Q: How does the starting design, an antibody Fv, sit on its target, the bacterial UPF0235 protein DMD35_15285?

Target: MRVDVKGTVVRVAVHVQPRASRSEIIGQHGAALKVRLQAPPVEGAANEALVRLLADSLGVPQRSVRVVAGAISRSKMVEVEGTTEDAVRALALPRNVTRRRSDG

Starting design: VH: EVQLVQSGAEVKKPGSSVKVSCKASGYTFTNFNIHWVRQAPGQGLEWIGEIDPGDGKTNYNQKFKDRATLTVDKSTSTAYMELSSLRSEDTAVYYCAREMRLSGGIVAFLIWGQGTLVTVSS VL: DIQMTQSPSSVSASVGDRVTITCKASQGVDNALAWYQQKPGKSPKLLIYAAGVLMSGVPSRFSDSGSGTDFTLTISSLQPEDFATYFCQQSQSLPETFGGGTKVEIK

Modelled complex:
């Protein structure tokens, strides 16, 4: 996964998978962070959902997260202020999983 | 601001039940599981279970599965933990916590409620 | 269940000291390990997750090392606000489990 540091911000490509039951980070899609979004098919709603998901996942304010390219595309470029390259890379870390999320 | 605000302290008799509430605000309630963790006085932390607020699915620590019930109310963004058949060793501070979720199922607890003291005494 | 064993249970230290805390898992936990700080009467605070990723806003004097079963939290130069109890936590398998804690006390 390619993550660039530009001054005080971390930049990452994001690939959006639509029609999710909830918003979540699911791994990598090529060099991009792969996410699923639960958002209505309304202009801007997907970008708002993405900003909230990344901010909440990284523990930064929503104002620190911006979609800087691909606003109407599944392939987006996002900048995050107040995080590290390592924190962003950790969002997509593969794991040797012996458990499942939400398997109650 | 992201917050989890819990209900107030409770004093209970052995054999009774307690239901602790946890109201979430500042984020999309259905995006992250709510976990429940307790801490007996002077002791470490013990995981009780988790709930997916989107569909209500739960995972319980086997130790508590027969006595603990986790629920959510999506309309109020509130999670609940009910513990039945209380004993004196259930005296603890009970926390709700929102997970930080990474791909592959790595979980850490990013946001914590303030805790609810439950005292069980005869 | 995966048991998490912390050592020491307490340490007496002065401002400026280097403090190390160890956490051992009874089974491999890969990188599914987190560290928390807890002050008296307060909720735990997440410091480090995924075996080395520092939370936003946590001072760089906090770091960890290790993988698999053996992990170490290091405070490189102890500050007055660092006197607290520290816990490790694994999320490799259910149930989630925590270490017993390490109380860092002022000397």
């Amino acid at each position: 996964m390619r993550v660039d540091v530009k001054g005080t911000v971390v930049r990452v490509a994001v690939h959006v998978q639509p029609r999710a039951s909830r918003s979540e980070i699911i791994g990598q899609h090529g060099a991009a962070l792969k996410v699923r979004l639960q958002a209505p098919p309304v202009e801007g709603a997907a970008n708002e959902a993405l900003v909230r998901l990344l901010a909440d996942s990284l523990g930064v304010p929503q104002r620190s997260v911006r979609v800087v390219a691909g606003a109407i595309s599944r392939s987006k470029m996002v900048e995050v202020e107040g995080t590290t390259e390592d924190a962003v890379r950790a969002l997509a870390l593969p794991r040797n999983v012996t458990r499942r999320r939400s398997d109650g | 601001e992201v917050q989890l605000v819990q209900s107030g302290a409770e004093v209970k008799k052995p054999g009774s039940s307690v239901k602790v509430s946890c109201k979430a605000s500042g984020y999309t309630f259905t995006n992250f599981n709510i976990h429940w963790v307790r801490q007996a006085p002077g002791q470490g932390l013990e995981w009780i279970g988790e709930i997916d607020p989107g569909d209500g699915k739960t995972n319980y620590n086997q130790k508590f599965k027969d006595r603990a019930t986790l629920t959510v109310d999506k309309s109020t963004s509130t999670a609940y933990m009910e513990l039945s058949s209380l004993r004196s060793e259930d005296t603890a501070v009970y926390y709700c916590a929102r997970e930080m979720r990474l791909s592959g199922g790595i979980v850490a607890f990013l946001i914590w409620g303030q805790g609810t003291l439950v005292t069980v005494s005869s | 269940d995966i048991q998490m064993t912390q050592s020491p249970s307490s340490v007496s230290a002065s401002v400026g000291d280097r403090v190390t805390i160890t956490c051992k898992a009874s089974q491999g936990v890969d990188n599914a390990l987190a560290w928390y700080q807890q002050k008296p009467g307060k909720s735990p605070k997440l410091l480090i997750y995924a075996a080395g990723v520092l939370m936003s806003g946590v001072p760089s004097r906090f770091s960890d090392s290790g993988s698999g079963t053996d992990f170490t939290l290091t405070i490189s130069s102890l500050q007055p606000e660092d006197f607290a109890t520290y816990f490790c936590q694994q999320s490799q398998s259910l149930p989630e489990t925590f270490g017993g804690g390490t109380k860092v006390e002022i000397k």

A: It centres on two patches. In the heavy chain (HC), Asn33, Asp52 and Glu99 engage target Arg22, while HC Leu102 and Ser103 in CDR-H3 nestle against target Ile26 and Ala90 to Ala92. HC Ile106 and CDR-L3 of the light chain (LC) meet target Arg95, and LC Val53 rests on target Asp86 and Ala87. Numbering is sequential along each chain. All structures and binding effects here are computed by a model, not measured.

Q: What happens on changing HC glutamate 99 to tyrosine?

A: Predicted affinity falls. This CDR-H3 glutamate forms a salt bridge with target Arg22, which a neutral ring cannot reproduce. That loss may be the cause, though the tyrosine's placement is uncertain.

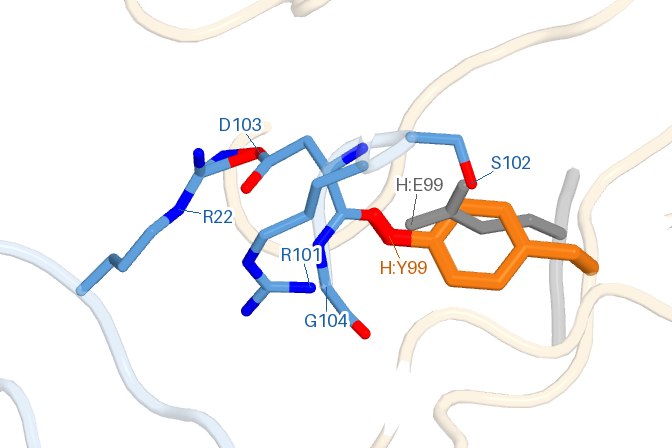
HC glutamate 99 to tyrosine, with the old side chain gray, the new one orange, and target residues including Arg22 and Arg101 blue. Each close-up shows one of several predicted models, with close polar atoms joined by dashes; some don't hold up in repeat predictions, and the text doesn't count them.

Q: And HC serine 103 to alanine?

A: The modelled interface improves, making this the best design so far and the base for further changes. The hydroxyl's hydrogen bonds to the target backbone at Leu91, Ala92 and Leu93 disappear. Alanine keeps the backbone bond to target Leu91 and the packing on Ile26 and Ala92, and adds Ile25. A small nonpolar group seems to suit this greasy patch.

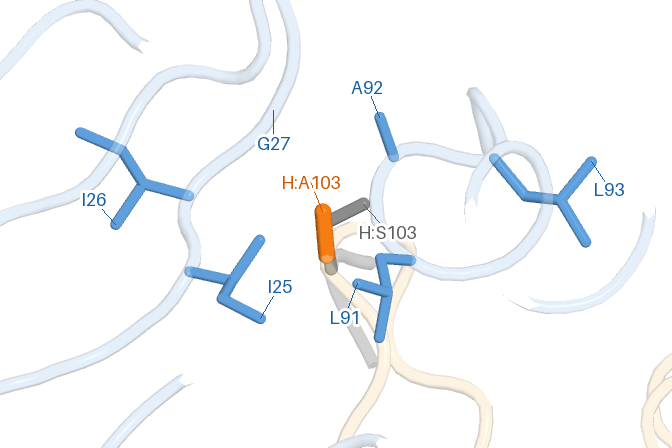
HC serine 103 to alanine, with target Ile25, Ile26, Leu91 and Ala92.

Q: What about HC lysine 57 to arginine, in CDR-H2?

A: It comes out behind in the prediction. The lysine has no stable target contact and the arginine cannot be placed reliably, so contacts do not explain the result.

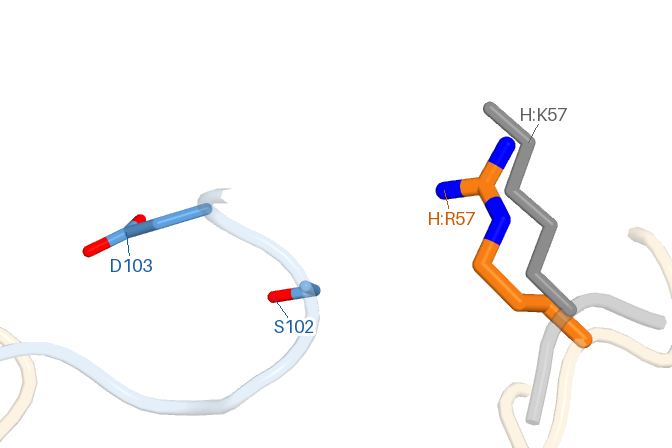
HC lysine 57 to arginine, with target Ser102 and Asp103.

Q: And HC lysine 57 to leucine?

A: The modelled interaction gets much weaker. A charged side chain becomes hydrophobic, but with no steady contact to lose and no clear position for leucine, the reason remains open.

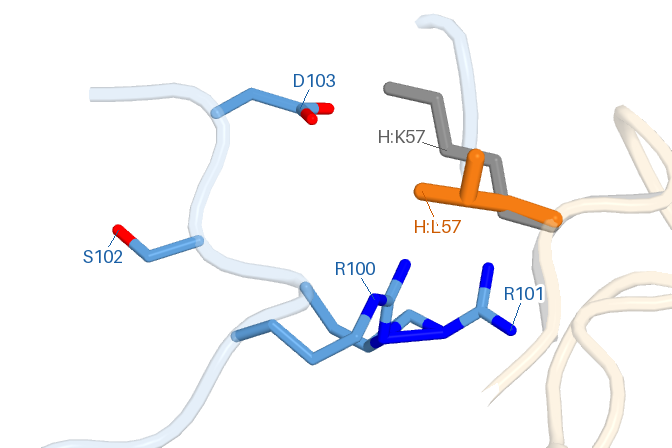
HC lysine 57 to leucine, with target Arg100 through Asp103.

Q: How do HC threonine 28 to alanine and HC aspartate 52 to glutamine fare together?

A: Predicted affinity falls sharply. HC Thr28 only grazes target Arg52 and Asp56, whereas HC Asp52 in CDR-H2 forms a salt bridge with target Arg22. Losing that charge is a plausible cause, but neither replacement is placed with confidence, and their effects cannot be separated.

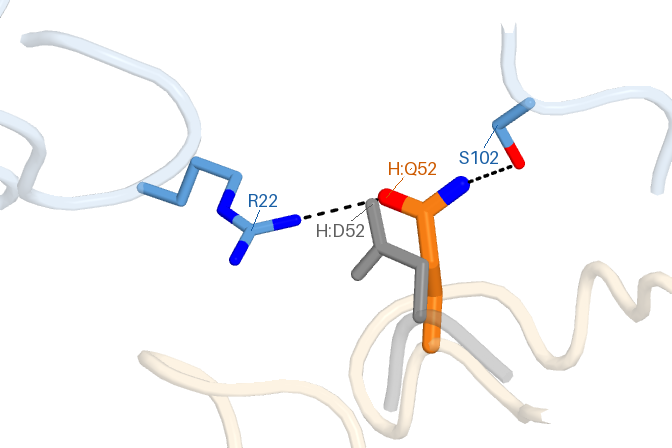
HC aspartate 52 to glutamine, with target Arg22 and Ser102.

Q: What of HC threonine 30 to isoleucine with LC methionine 55 to glutamine?

A: This design comes out far ahead in the prediction, and both changes are kept. In CDR-H1, HC Thr30 brushes target Arg22 and Gln38, while isoleucine hydrogen-bonds to that arginine through its own backbone. In CDR-L2, LC Gln55 lightly touches target Leu58, as methionine does, and also Gly59. Elsewhere, HC Phe32 gains packing on target Ser57, and HC Glu99 loses its salt bridge, so that bridge appears dispensable here. The binder may settle differently, but neither change can take the credit alone.

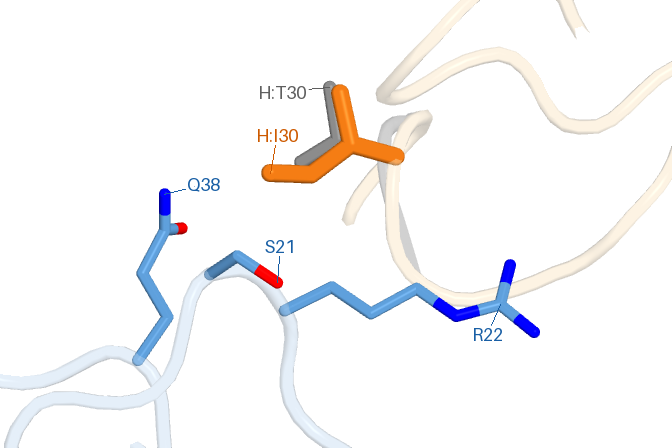
HC threonine 30 to isoleucine, with target Ser21, Arg22 and Gln38.

Q: What does HC glycine 104 to leucine do?

A: The modelled interface deteriorates badly. This CDR-H3 glycine makes a backbone-to-backbone hydrogen bond with target Leu93, whereas leucine merely skims target Arg95. HC Asn33 also loses its bond to target Arg22, and HC Ala103 its packing on target Ile25. The loop probably needs glycine's small size or flexibility to lie close.

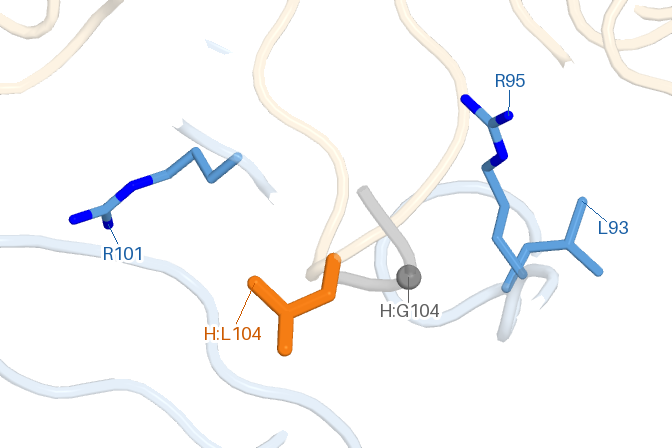
HC glycine 104 to leucine, with target Leu93, Arg95 and Arg101.

Q: And HC asparagine 33 to histidine with LC asparagine 31 to serine?

A: The pair is predicted to be harmful. HC Asn33 hydrogen-bonds to target Arg22 and LC Asn31 to target Arg95, and neither replacement holds a steady contact. Asparagine's amide may have the reach and geometry to accept these bonds, though either loss could dominate.

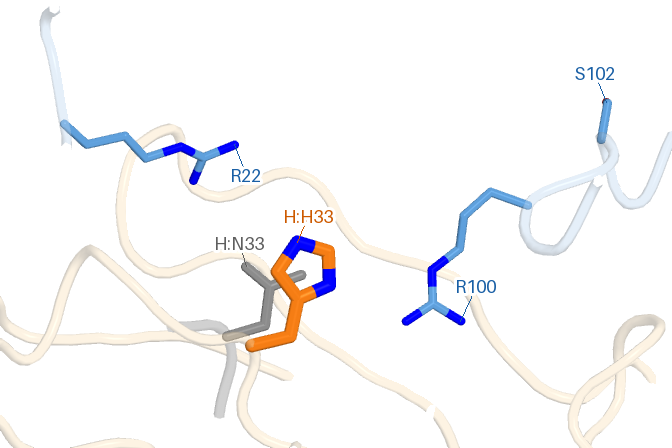
HC asparagine 33 to histidine, with target Arg22, Arg100 and Ser102.

Q: How about HC arginine 101 to tyrosine, in CDR-H3?

A: It lands far behind in the prediction. HC Arg101 sits near target Arg22, positive against positive, so removing the charge is evidently not enough. The tyrosine's position is unresolved; perhaps a rigid ring is hard to accommodate.

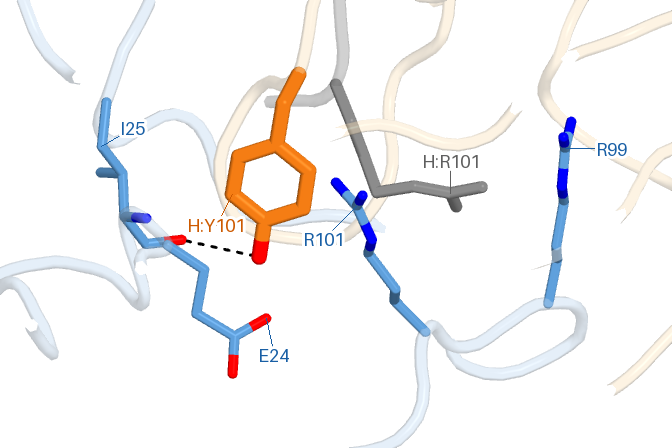
HC arginine 101 to tyrosine, with target Glu24, Ile25, Arg99 and Arg101.

Q: What if HC glycine 104 to leucine comes with LC tyrosine 49 to valine?

A: The modelled interaction is much weaker than in the best design so far. There, HC Gly104 bonds to the backbone of target Leu93, and the framework residue LC Tyr49 grazes target Ala87 and Ala90. Neither replacement has a dependable position. The leucine alone is already very harmful in the prediction, so valine's share is unknown.

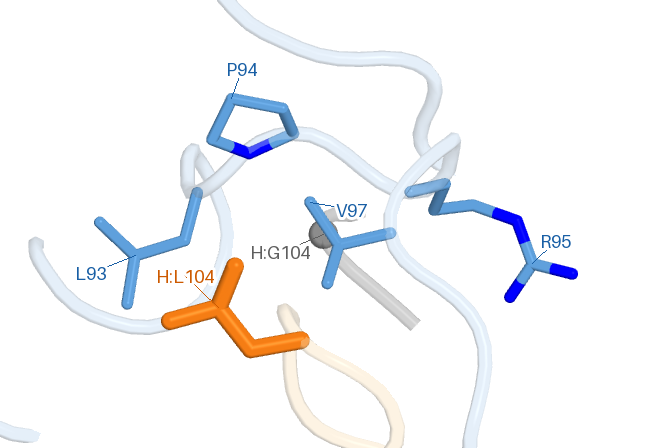
HC glycine 104 to leucine, with target Leu93, Pro94, Arg95 and Val97.

Q: And LC glutamine 92 to glutamate?

A: Predicted affinity falls. This CDR-L3 position trades a backbone-to-backbone hydrogen bond with target Arg99 for a salt bridge with target Arg95. The new charge pair may not repay the lost bond and the cost of shedding water.

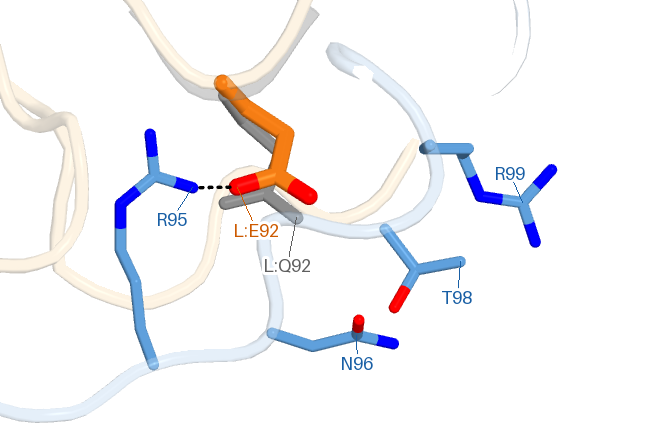
LC glutamine 92 to glutamate, with target Arg95, Asn96 and Arg99.

Q: What comes of HC leucine 102 to methionine plus LC tyrosine 49 to asparagine?

A: Together they are predicted to be very harmful. HC Leu102 lies against Ala90 and Leu91 on a target helix that LC Tyr49 touches lightly. A more flexible chain and a smaller polar group may cover it less well, but neither is placed reliably or tested alone.

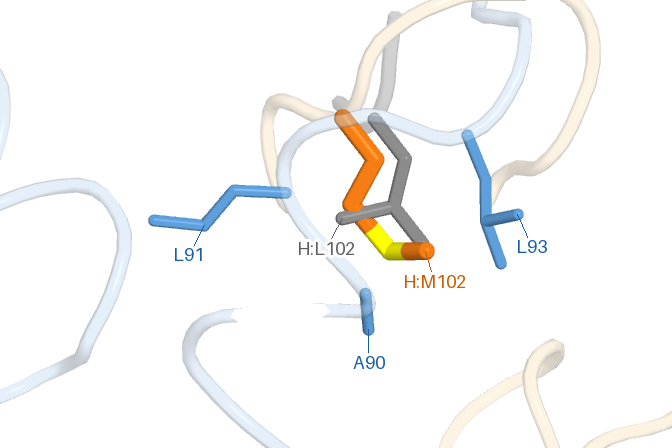
HC leucine 102 to methionine, with target Ala90, Leu91 and Leu93.

Q: And HC isoleucine 106 to methionine?

A: The modelled interface deteriorates. Isoleucine presses against target Arg95, while methionine only brushes target Leu93, and HC Ala103 loses its packing on target Ile25 and Ile26. The branched side chain may help brace CDR-H3.

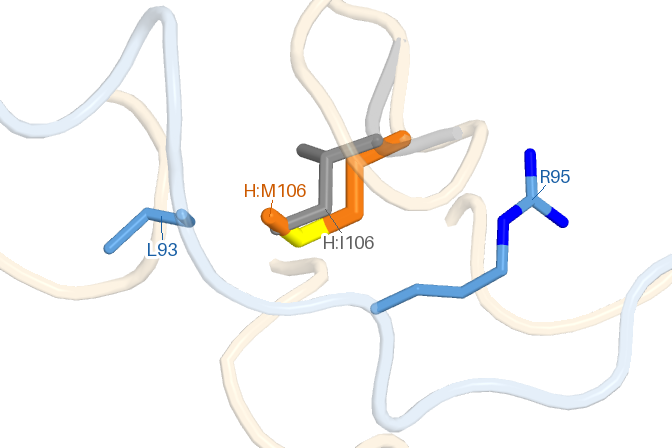
HC isoleucine 106 to methionine, with target Leu93 and Arg95.

Q: What about HC lysine 57 to glutamate with HC arginine 101 to glycine?

A: Predicted affinity rises, and both changes carry forward. At HC position 57, either residue just grazes target Ser102. HC Gly101 lightly touches target Ile25 and Ser57, and the like charge beside target Arg22 is gone. The backbones of HC Met100 and Gly104 gain hydrogen bonds to target Ser57 and Arg95, respectively. Less positive charge and a more pliable loop plausibly suit this arginine-rich surface, although neither change is isolated.

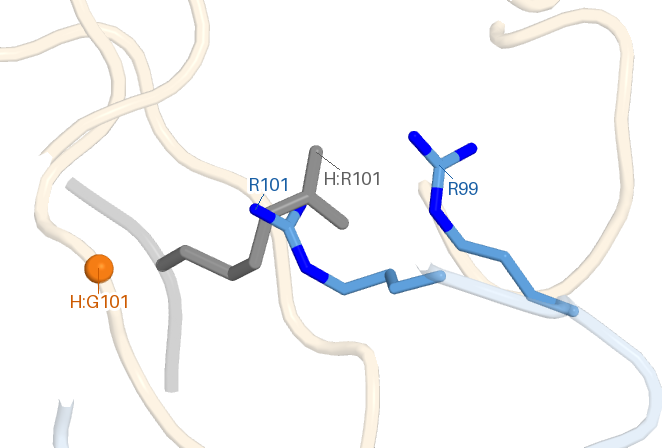
HC arginine 101 to glycine, with target Arg99 and Arg101.

Q: How does HC methionine 100 to threonine fare with LC serine 91 to tyrosine?

A: Predicted affinity drops steeply. HC Met100 bonds through its backbone to target Ser57, while LC Ser91 has no stable contact at this stage. With both new residues poorly defined, the contacts offer no clear explanation.

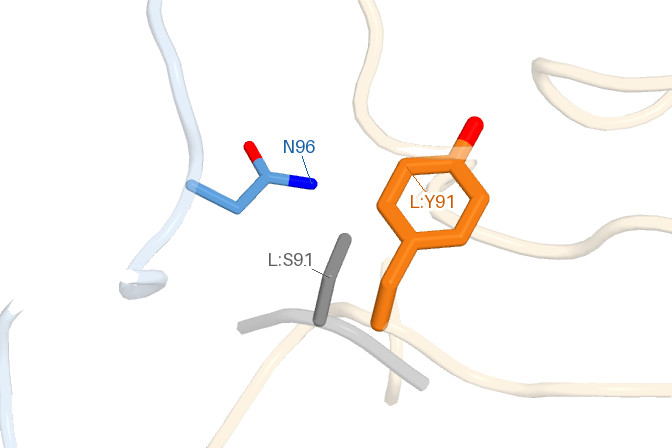
LC serine 91 to tyrosine, with target Asn96.

Q: And HC isoleucine 30 to threonine with LC glutamate 96 to leucine?

A: The modelled interaction gets weaker. The packing and backbone bond of HC Ile30 with target Arg22 give way to glancing contact with Arg22 and Gln38. LC position 96 has no steady contact either way, but LC Gln55 and Gln92 lose their bonds to the target backbone at Leu58 and Asn96. This fits a useful role for isoleucine, though the LC change may contribute.

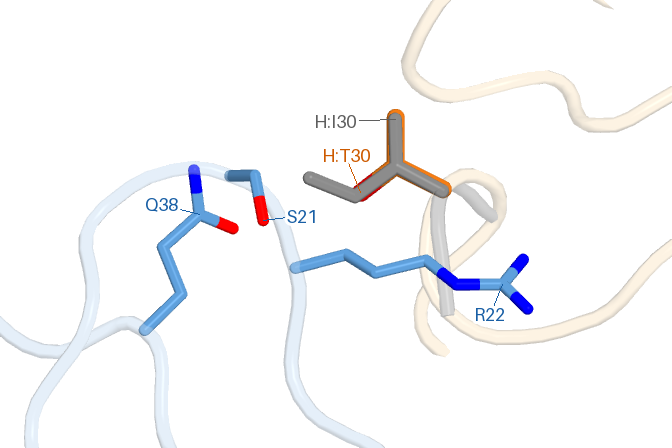
HC isoleucine 30 to threonine, with target Ser21, Arg22 and Gln38.

Q: Which design is best overall?

A: The one carrying HC Ile30, Glu57, Gly101 and Ala103 with LC Gln55. It comes out far ahead of the start in the prediction, with a confidently modelled interface.

Its sequence: VH: EVQLVQSGAEVKKPGSSVKVSCKASGYTFINFNIHWVRQAPGQGLEWIGEIDPGDGETNYNQKFKDRATLTVDKSTSTAYMELSSLRSEDTAVYYCAREMGLAGGIVAFLIWGQGTLVTVSS VL: DIQMTQSPSSVSASVGDRVTITCKASQGVDNALAWYQQKPGKSPKLLIYAAGVLQSGVPSRFSDSGSGTDFTLTISSLQPEDFATYFCQQSQSLPETFGGGTKVEIK

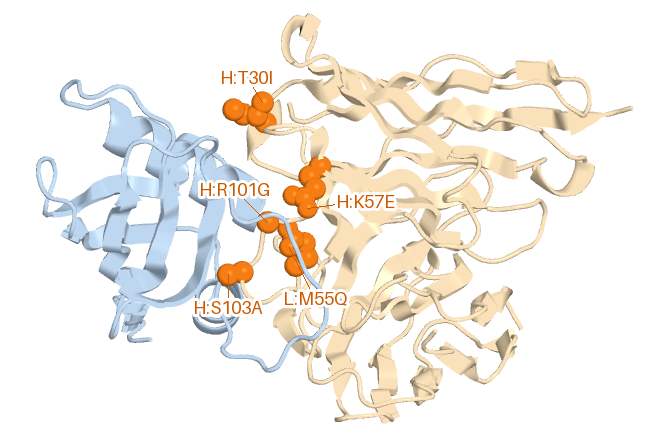
The whole final complex, with the target pale blue, the binder pale orange and side chains that differ from the start as orange spheres.

Q: So what does this target want from a binder?

A: The predictions favor surrounding target Arg22 with an acid at HC Asp52, an amide at HC Asn33 and nonpolar packing from HC Ile30. They also favor a close-fitting CDR-H3: HC Leu102 on target Leu91, small HC Ala103 against target Ile25, Ile26 and Ala92, flexible HC Gly104, and branched HC Ile106 on target Arg95. That arginine also takes a salt bridge from LC Asp30 and a hydrogen bond from neutral LC Gln92, while aromatic HC Phe32 covers target Asp56 and Ser57.

They disfavor tyrosine at HC positions 99 and 101, leucine at HC 104 and methionine at HC 106. Positive charge near target Arg22 is probably best avoided too, but adding an acid is no guarantee: a design can gain a salt bridge and still lose predicted affinity.